# Substitutions in a minibinder against an ABM domain-containing protein

The starting design is a 70-residue helical minibinder that lays its second helix across the target, an ABM domain-containing protein from Verrucomicrobiales. The structures and effects on binding described here are all computed estimates, and none has been measured.

Target sequence: MVFVNLQLRIKKGLESEFIEELNVLLKETRAYEGCHAVYFIQNQDDPSNLEFCSKWDSRQHYENYLQWRIDSGILEDVSNRYGDGDPVWRYFDLVSEF

Starting binder: SEIAAIKAKIKALKKKARKLKRKMKKMKRKGEKGWLYYFLKAALRILKRQIRELRKELRKLKREQRRRSN

This is the structural model for those sequences.
């Protein structure tokens, strides 16, 4: 079981539109094989910083999902419209859940 | 065979990694280092990790084959 965090920076002023569009896409993410949870979160002190936190059966399951998105071309389109900084991935073992 | 299947997977992944590297190099020369560049960099890292894991599996299977042949 792996917990994946993807940190993004969005062009100022486009955060609400980005959230609405991504909410549609994240339904597909939640339904992808090996996905158990997806949290789409926004930094309260820096609203242009948005992040995904997701729980997967394994790192391989997340990597299959990410490769599928890259191959689809959707990330190029979204990147061009909203992206402003460097995406950052972090991968965690799920040590405990209460 | 299981060894042959793993070798084929490694070859296919290396081909995909070479294609990604060429695309990223072209994007870098053009100054196109937005989100897509970093998503492709993440994909390349994933491919490299997959190749590493398959190579470890291949070495393990070759050791087992030698033991059975003795």
């Amino acid at each position: 079981m792996v917990f994946v965090n993807l940190q993004l920076r969005i062009k100022k002023g486009l955060e609400s539109e980005f959230i609405e569009e991504l909410n549609v896409l994240l339904k597909e993410t939640r339904a992808y094989e090996g996905c158990h949870a997806v949290y789409f979160i926004q930094n309260q002190d820096d609203p242009s910083n948005l992040e995904f936190c997701s729980k997967w059966d394994s790192r391989q399951h997340y990597e299959n999902y990410l490769q599928w998105r890259i191959d689809s071309g959707i990330l190029e389109d979204v990147s061009n419209r909203y992206g402003d900084g460097d995406p950052v991935w972090r991968y965690f073992d799920l040590v405990s859940e209460f | 065979s299981e060894i042959a299947a793993i070798k084929a997977k490694i070859k296919a992944l290396k081909k995909k990694a070479r294609k990604l590297k060429r695309k990223m190099k072209k994007m870098k020369r053009k100054g196109e280092k937005g989100w897509l560049y970093y998503f492709l960099k993440a994909a390349l890292r994933i491919l490299k990790r997959q190749i590493r894991e398959l190579r470890k599996e291949l070495r393990k299977l070759k050791r087992e084959q030698r033991r059975r042949s003795n």

At one end of the interface, binder W35 sits among target L8, I10, F18, S79, G83 and P87. Beside it, binder L36 meets target E76, and binder Y38 lies over target D86 and P87. In the middle, binder F39, A42 and A43 cover a hydrophobic patch formed by target I70, L75 and W89. At the far end, binder I46 and R49 meet target E63, while binder R45 and R49 lie near the like-charged target R59. From the first helix, binder K16 forms a salt bridge with target D71.

Each round modifies the best design so far, called the reference, and is judged against it.

## Round 1: K60→D

With K60→D on the binder, predicted affinity matches the reference. Neither lysine nor aspartate keeps in contact with the target from here, which probably explains why a charge reversal goes unnoticed. The starting design stays the reference.

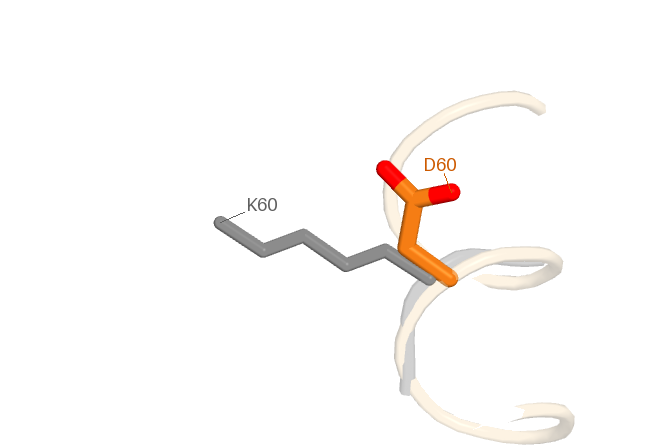
Binder K60→D, with the old binder laid onto the new pose and no target residue near enough to draw; close-ups show old side chains in gray, new ones in orange and target residues in blue. These views use one predicted model apiece and draw its polar contacts as dashes; a bond that most other predictions lack is treated as absent in the text.

## Round 2: I46→Y

The predicted consequence of I46→Y is preserved binding. The isoleucine rests against target E63, but the tyrosine cannot be placed reliably, so the contacts offer no explanation. It is not kept.

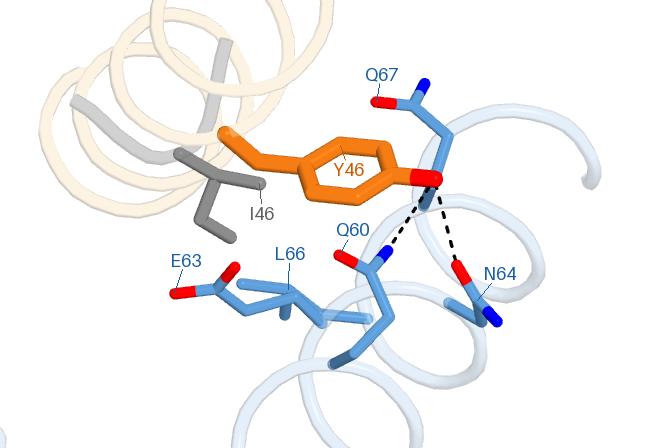
Binder I46→Y with target Q60, E63, N64, L66 and Q67.

## Round 3: F39→Y/I46→K

In the modelled complex, F39→Y/I46→K binds about as favorably as the reference, although the pose shifts. The ring at binder position 39 keeps target W89 but trades I70 and L75 for L66. Binder K46 gives up target E63 and brings a positive charge near target R59. Elsewhere, binder K16 loses its salt bridge while binder W35 gains target V78 and S79 contacts. Gains and losses may cancel, and neither substitution is retained.

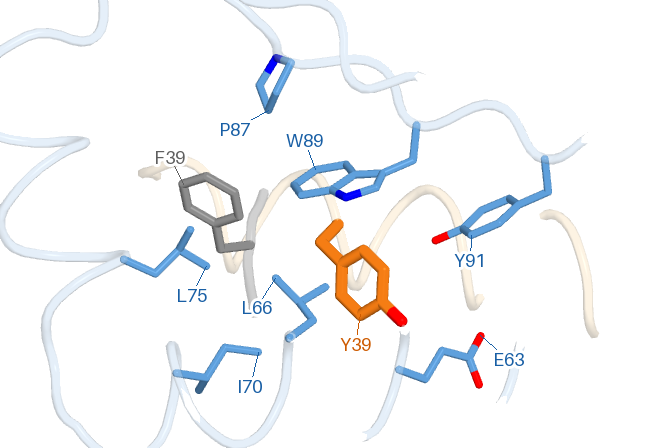
Binder F39→Y with target E63, L66, I70, L75, P87, W89 and Y91.

## Round 4: L36→H

L36→H yields a binder predicted to be equivalent to the reference. Histidine leans on target E76 just as leucine does and finds no further partner. The leucine stays.

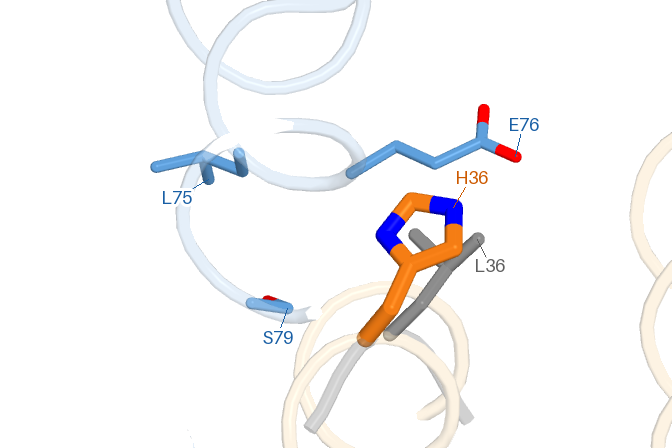
Binder L36→H with target L75, E76 and S79.

## Round 5: Q50→Y

After Q50→Y, the binder is expected to show parity with the reference. The glutamine only grazes target Q60, so there is presumably little to lose, and the tyrosine's placement is uncertain. The reference is unchanged.

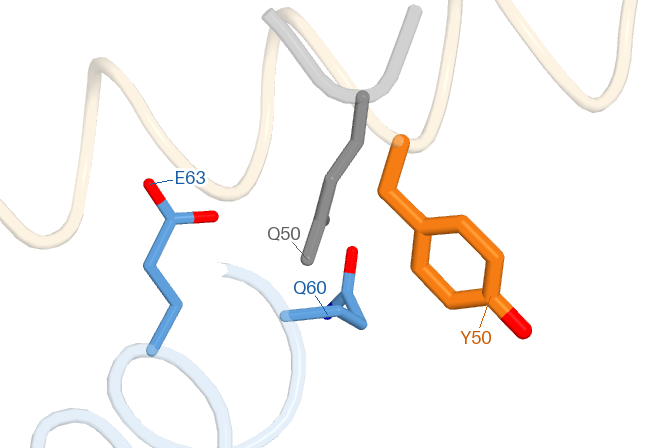
Binder Q50→Y with target Q60 and E63.

## Round 6: Y38→K/R49→T

For Y38→K/R49→T, the prediction is likely no change. Binder K38 still lies along target D86 and P87, without the tyrosine's hydrogen bond. Binder T49 loses the arginine's salt bridge to target E63 and hydrogen bond to Q60, but also removes a positive charge near R59. That relief, or new contacts from binder F39 to target L66 and P87, may offset the losses. The pair is set aside.

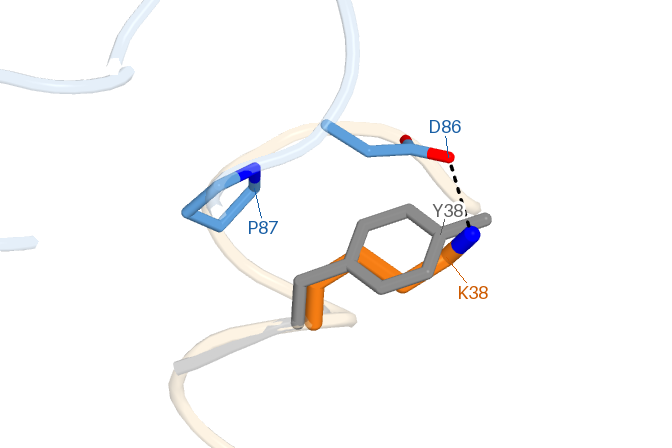
Binder Y38→K with target D86 and P87.

## Round 7: K26→E/Q50→K

With K26→E/Q50→K, computed affinity is level with the reference. Binder position 26, on the first helix, has no lasting contact with the target either way, and binder K50 merely brushes target Q60 and N64. Both sites look peripheral in this pose, and neither change is kept.

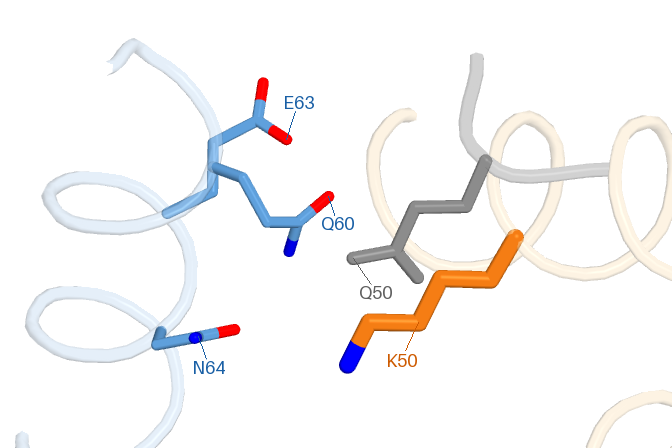
Binder Q50→K with target Q60, E63 and N64.

## Round 8: A43→G

The predicted consequence of A43→G is strengthened binding. The alanine's methyl group presses against target I70, whereas glycine only skims Q67 and I70. Glycine usually costs a helix some stability, but removing the methyl may let this one seat more comfortably. Consistent with that, binder F39 now reaches target L6 and L66, and binder I46 also meets L66. This variant becomes the reference.

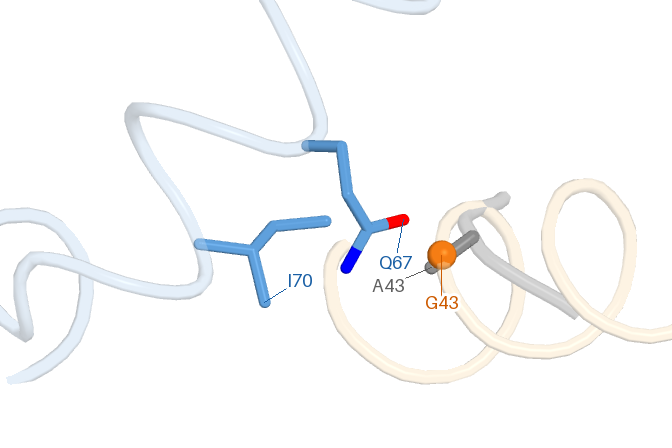
Binder A43→G with target Q67 and I70.

## Round 9: Y38→L/I46→R

In the modelled complex, Y38→L/I46→R binds far less favorably than the reference. The old residues cover target D86 and P87, and E63 and L66, respectively, and neither replacement can be placed with confidence. Arginine could be repelled by target R59, but lysine was tolerated here in round 3, so charge alone is an incomplete explanation. Leucine at binder position 38 may be equally responsible. Both are discarded.

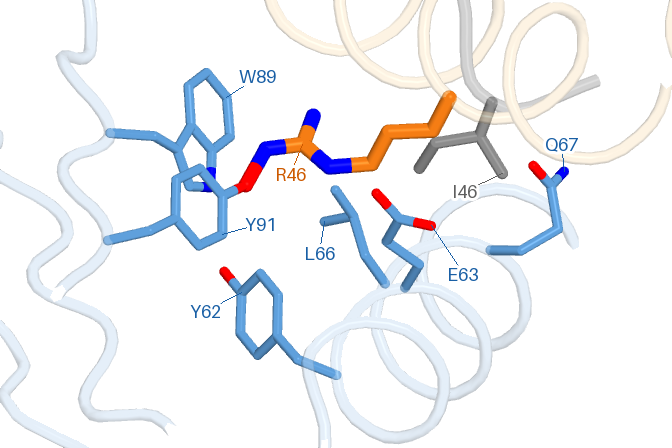
Binder I46→R with target Y62, E63, L66, Q67, W89 and Y91.

## Round 10: W35→F/A42→Q

W35→F/A42→Q yields a binder predicted to be on a par with the reference. Binder F35 keeps target L8, S79 and G83, but loses I10, F18, P87 and the tryptophan's hydrogen bonds to the R9 and D84 backbone. Binder Q42 extends beyond alanine's contact with target W89 to touch L66 and hydrogen-bond to Y91. A loss at one site may balance a gain at the other. The pair is not adopted.

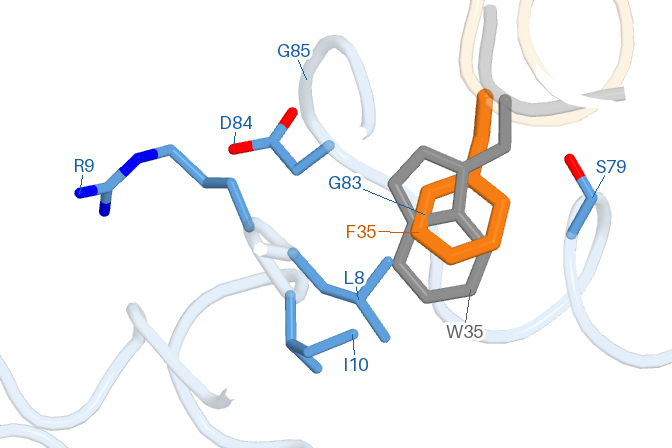
Binder W35→F with target L8, R9, I10, S79, G83, D84 and G85.

## Round 11: F39→L

After F39→L, the binder is expected to lose affinity relative to the reference. Phenylalanine spans target L6, L66, L75 and W89, while leucine has no well-defined placement. Since tyrosine was tolerated in round 3, the patch seems to need the breadth of an aromatic ring as well as hydrophobicity. F39 stays.

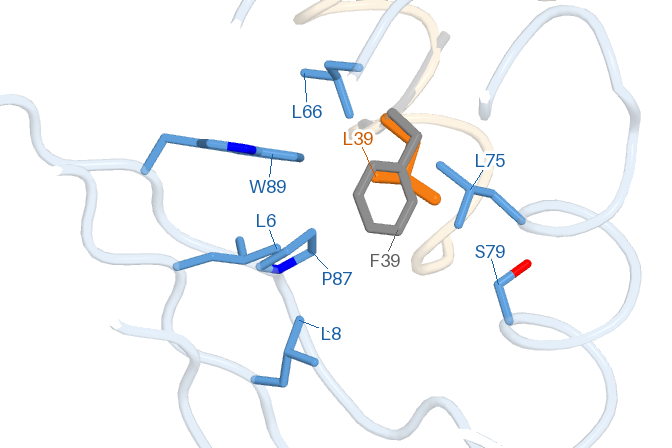
Binder F39→L with target L6, L8, L66, L75, S79, P87 and W89.

## Round 12: Y38→K/L47→A

Y38→K/L47→A likely makes no difference to predicted binding. Binder K38 again lies over target D86 and P87, this time forming a salt bridge with D86, while binder A47 loses the leucine's contact with target Q67. An exposed salt bridge competes with water and may be worth little, or the changes may cancel. The reference stands.

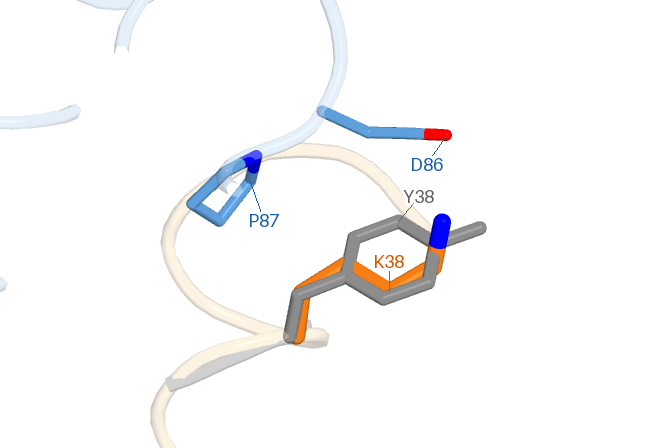
Binder Y38→K with target D86 and P87.

## Round 13: L36→Y/Y38→H

With L36→Y/Y38→H, predicted affinity rises above the reference. Binder Y36 keeps the contact with target E76, extends to L75, and makes a backbone hydrogen bond with S79. Binder H38 still covers target D86 and P87, and adds a hydrogen bond to D86 that the tyrosine lacks in the current pose. Broader hydrophobic coverage and the added polar contacts could each help, and their shares cannot be separated. Both go into the new reference.

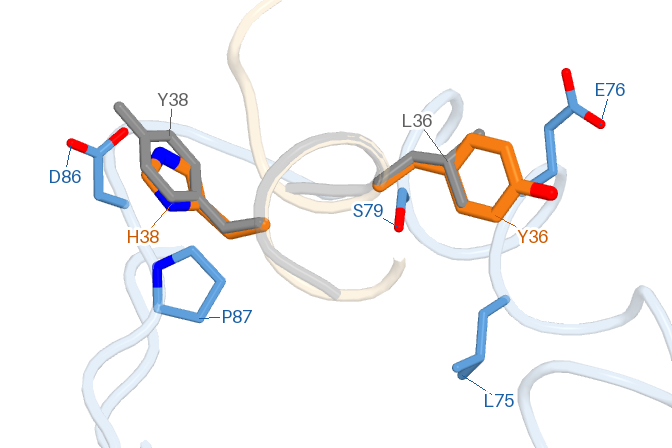
Binder L36→Y/Y38→H with target L75, E76, S79, D86 and P87.

## Round 14: G43→A/I46→E

The predicted consequence of G43→A/I46→E is weakened binding. Binder E46 looks well matched, trading the contact with target L66 for a salt bridge to R59 and a hydrogen bond to Y91. However, the salt bridges from binder K16 and R49 to target D71 and E63 disappear, as does the backbone hydrogen bond at binder Y36. Binder A43 only lightly meets target L66 and I70. Round 8 makes its restored methyl a suspect, though glutamate beside the acidic target E63 may also cost something. Neither is kept.

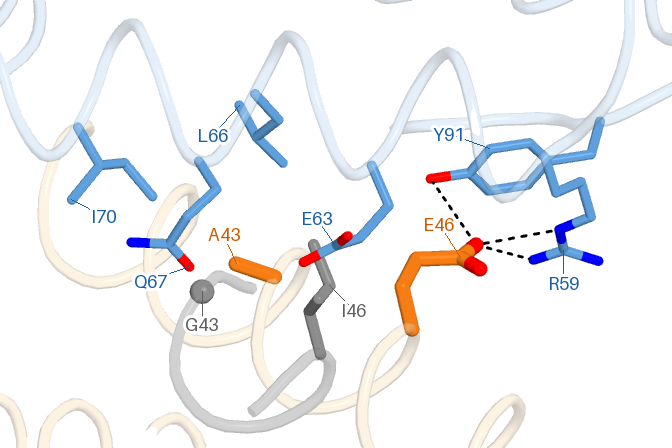
Binder G43→A/I46→E with target R59, E63, L66, Q67, I70 and Y91.

## Round 15: W35→M/A42→E

In the modelled complex, W35→M/A42→E binds far more favorably than the reference. Binder M35 fits against target L8, S79, G83 and P87, giving up I10, F18 and the tryptophan's hydrogen bonds. Binder E42 keeps target W89, adds L66 and hydrogen-bonds to Y91, while binder F39 regains L66. The hydrogen bonds at binder positions 36 and 38 are lost.

Flexible methionine may fit its hollow better than a rigid ring, and a carboxylate is a strong acceptor for a tyrosine hydroxyl. Yet round 10 made similar contacts without a gain, so the contacts do not fully explain the size of this one, and neither substitution can take sole credit. The pair is carried forward.

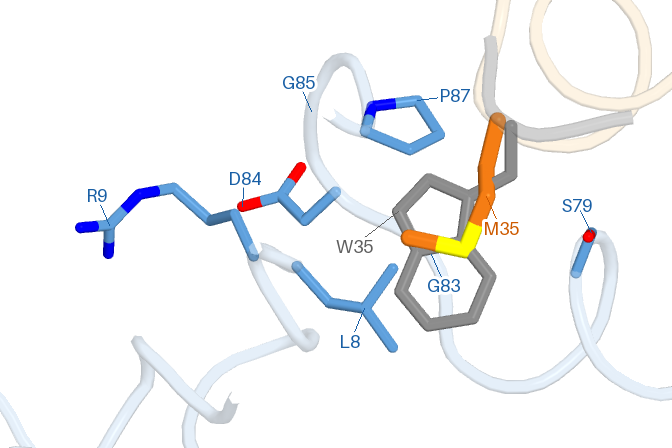
Binder W35→M with target L8, R9, S79, G83, D84, G85 and P87.

## Round 16: Y36→E

Y36→E yields a binder predicted to be much looser than the reference. Glutamate loses the tyrosine's contact with target L75 and places a negative charge beside E76, while binder F39 and I46 both lose target L66. Leucine, histidine and tyrosine are all accommodated here, so repulsion and lost packing are plausible causes. Y36 is retained.

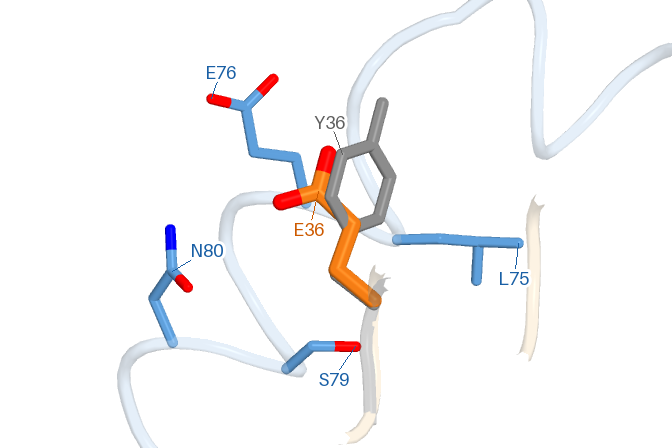
Binder Y36→E with target L75, E76, S79 and N80.

## Round 17: H38→N

After H38→N, expected affinity is about that of the reference. Asparagine hydrogen-bonds to target D86 and still touches P87, but packs less against D86. A salt bridge between binder K23 and target E76 also goes. Regaining the hydrogen bond brings no net benefit, and the histidine stays.

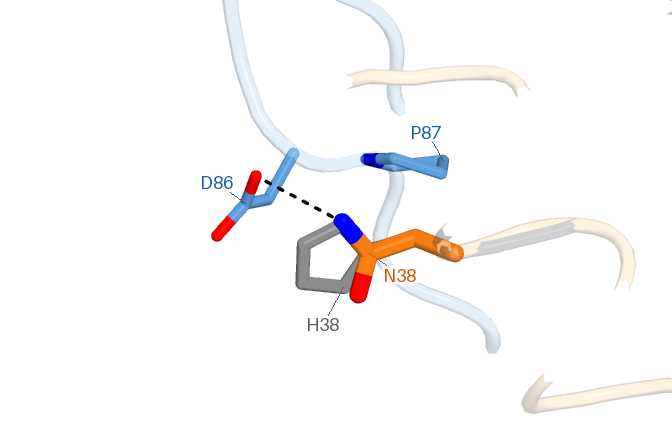
Binder H38→N with target D86 and P87.

## Round 18: H38→Q/I46→N

For H38→Q/I46→N, the prediction is likely better binding. Binder Q38 covers target D86 and P87 much as histidine does. Binder N46 keeps target E63 but releases L66, and binder Q50 gains a hydrogen bond to E63. Binder G43 and L47 lose their contacts with target Q67, and the binder K23 salt bridge goes again. A small neutral amide may suit the charged surroundings of position 46, but the contacts give no clear explanation, and neither change is isolated. This becomes the reference.

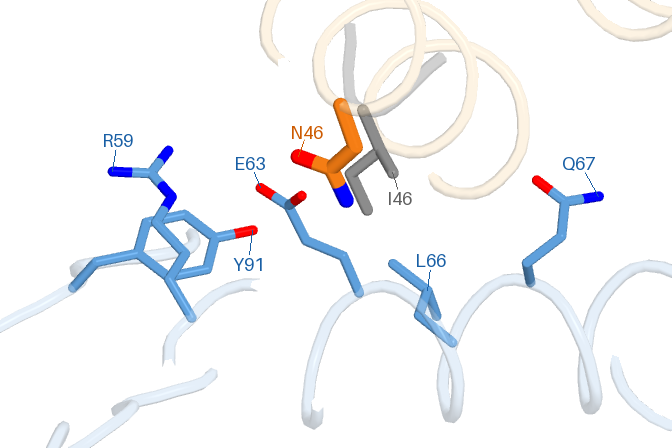
Binder I46→N with target R59, E63, L66, Q67 and Y91.

## Round 19: L40→V/Q50→K

With L40→V/Q50→K, predicted affinity falls below the reference. Binder L40 rests against target I70, which the shorter valine hardly reaches. Binder K50 loses the glutamine's hydrogen bond to target E63 and most of its contact with Q60. Lysine was tolerated in round 7, but that hydrogen bond had not yet formed, so either substitution could be responsible. A new hydrogen bond from binder Y36 to the target I70 backbone apparently does not compensate, and the pair is dropped.

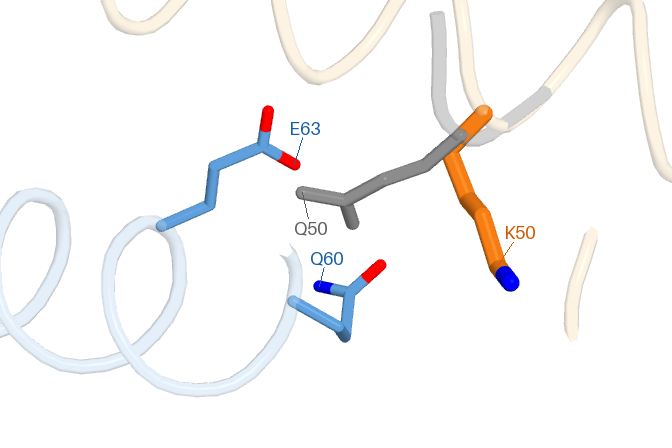
Binder Q50→K with target Q60 and E63.

## The final design

The best design is the one from round 18, carrying W35→M/L36→Y/Y38→Q/A42→E/A43→G/I46→N. Its interface is modelled with confidence, and it is predicted to bind far better than the starting design.

Final binder: SEIAAIKAKIKALKKKARKLKRKMKKMKRKGEKGMYYQFLKEGLRNLKRQIRELRKELRKLKREQRRRSN

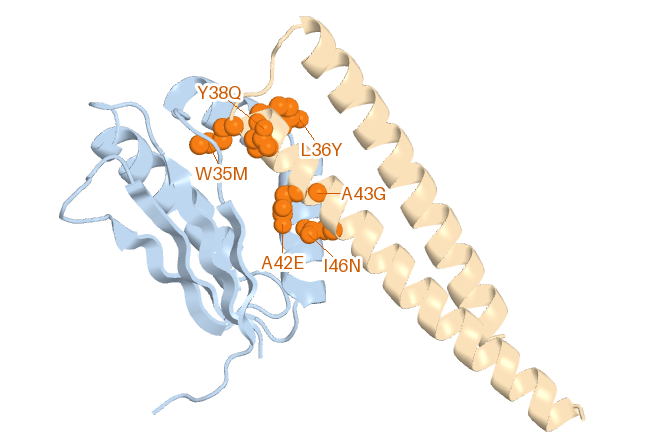
The whole final complex, with the target in pale blue, the binder in pale orange and side chains that differ from the start as orange spheres.

## What this target wants

The predictions favor a helix centered on an aromatic ring at binder position 39, covering target L6, L66, L75, P87 and W89. Around it, they favor tyrosine at 36 against target L75 and E76, leucine at 40 against I70, and glycine at 43, where the helix passes close to I70. Methionine at 35, near target L8 and P87, and glutamate at 42, reaching over W89 to Y91, are strongly favored as a pair.

At the edges, the predictions lean toward neutral polar side chains: glutamine at binder position 38 over target D86 and P87, together with asparagine at 46 beside E63. Binder R49 and Q50 also engage E63 in the final model, although both could be replaced in earlier backgrounds.

The clearest things to avoid are an acid at binder position 36 and the smaller leucine at 39. The combinations Y38→L/I46→R, G43→A/I46→E and L40→V/Q50→K are also disfavored. An added salt bridge or hydrogen bond does not reliably improve predicted binding here, so each is best judged by what happens to the rest of the interface.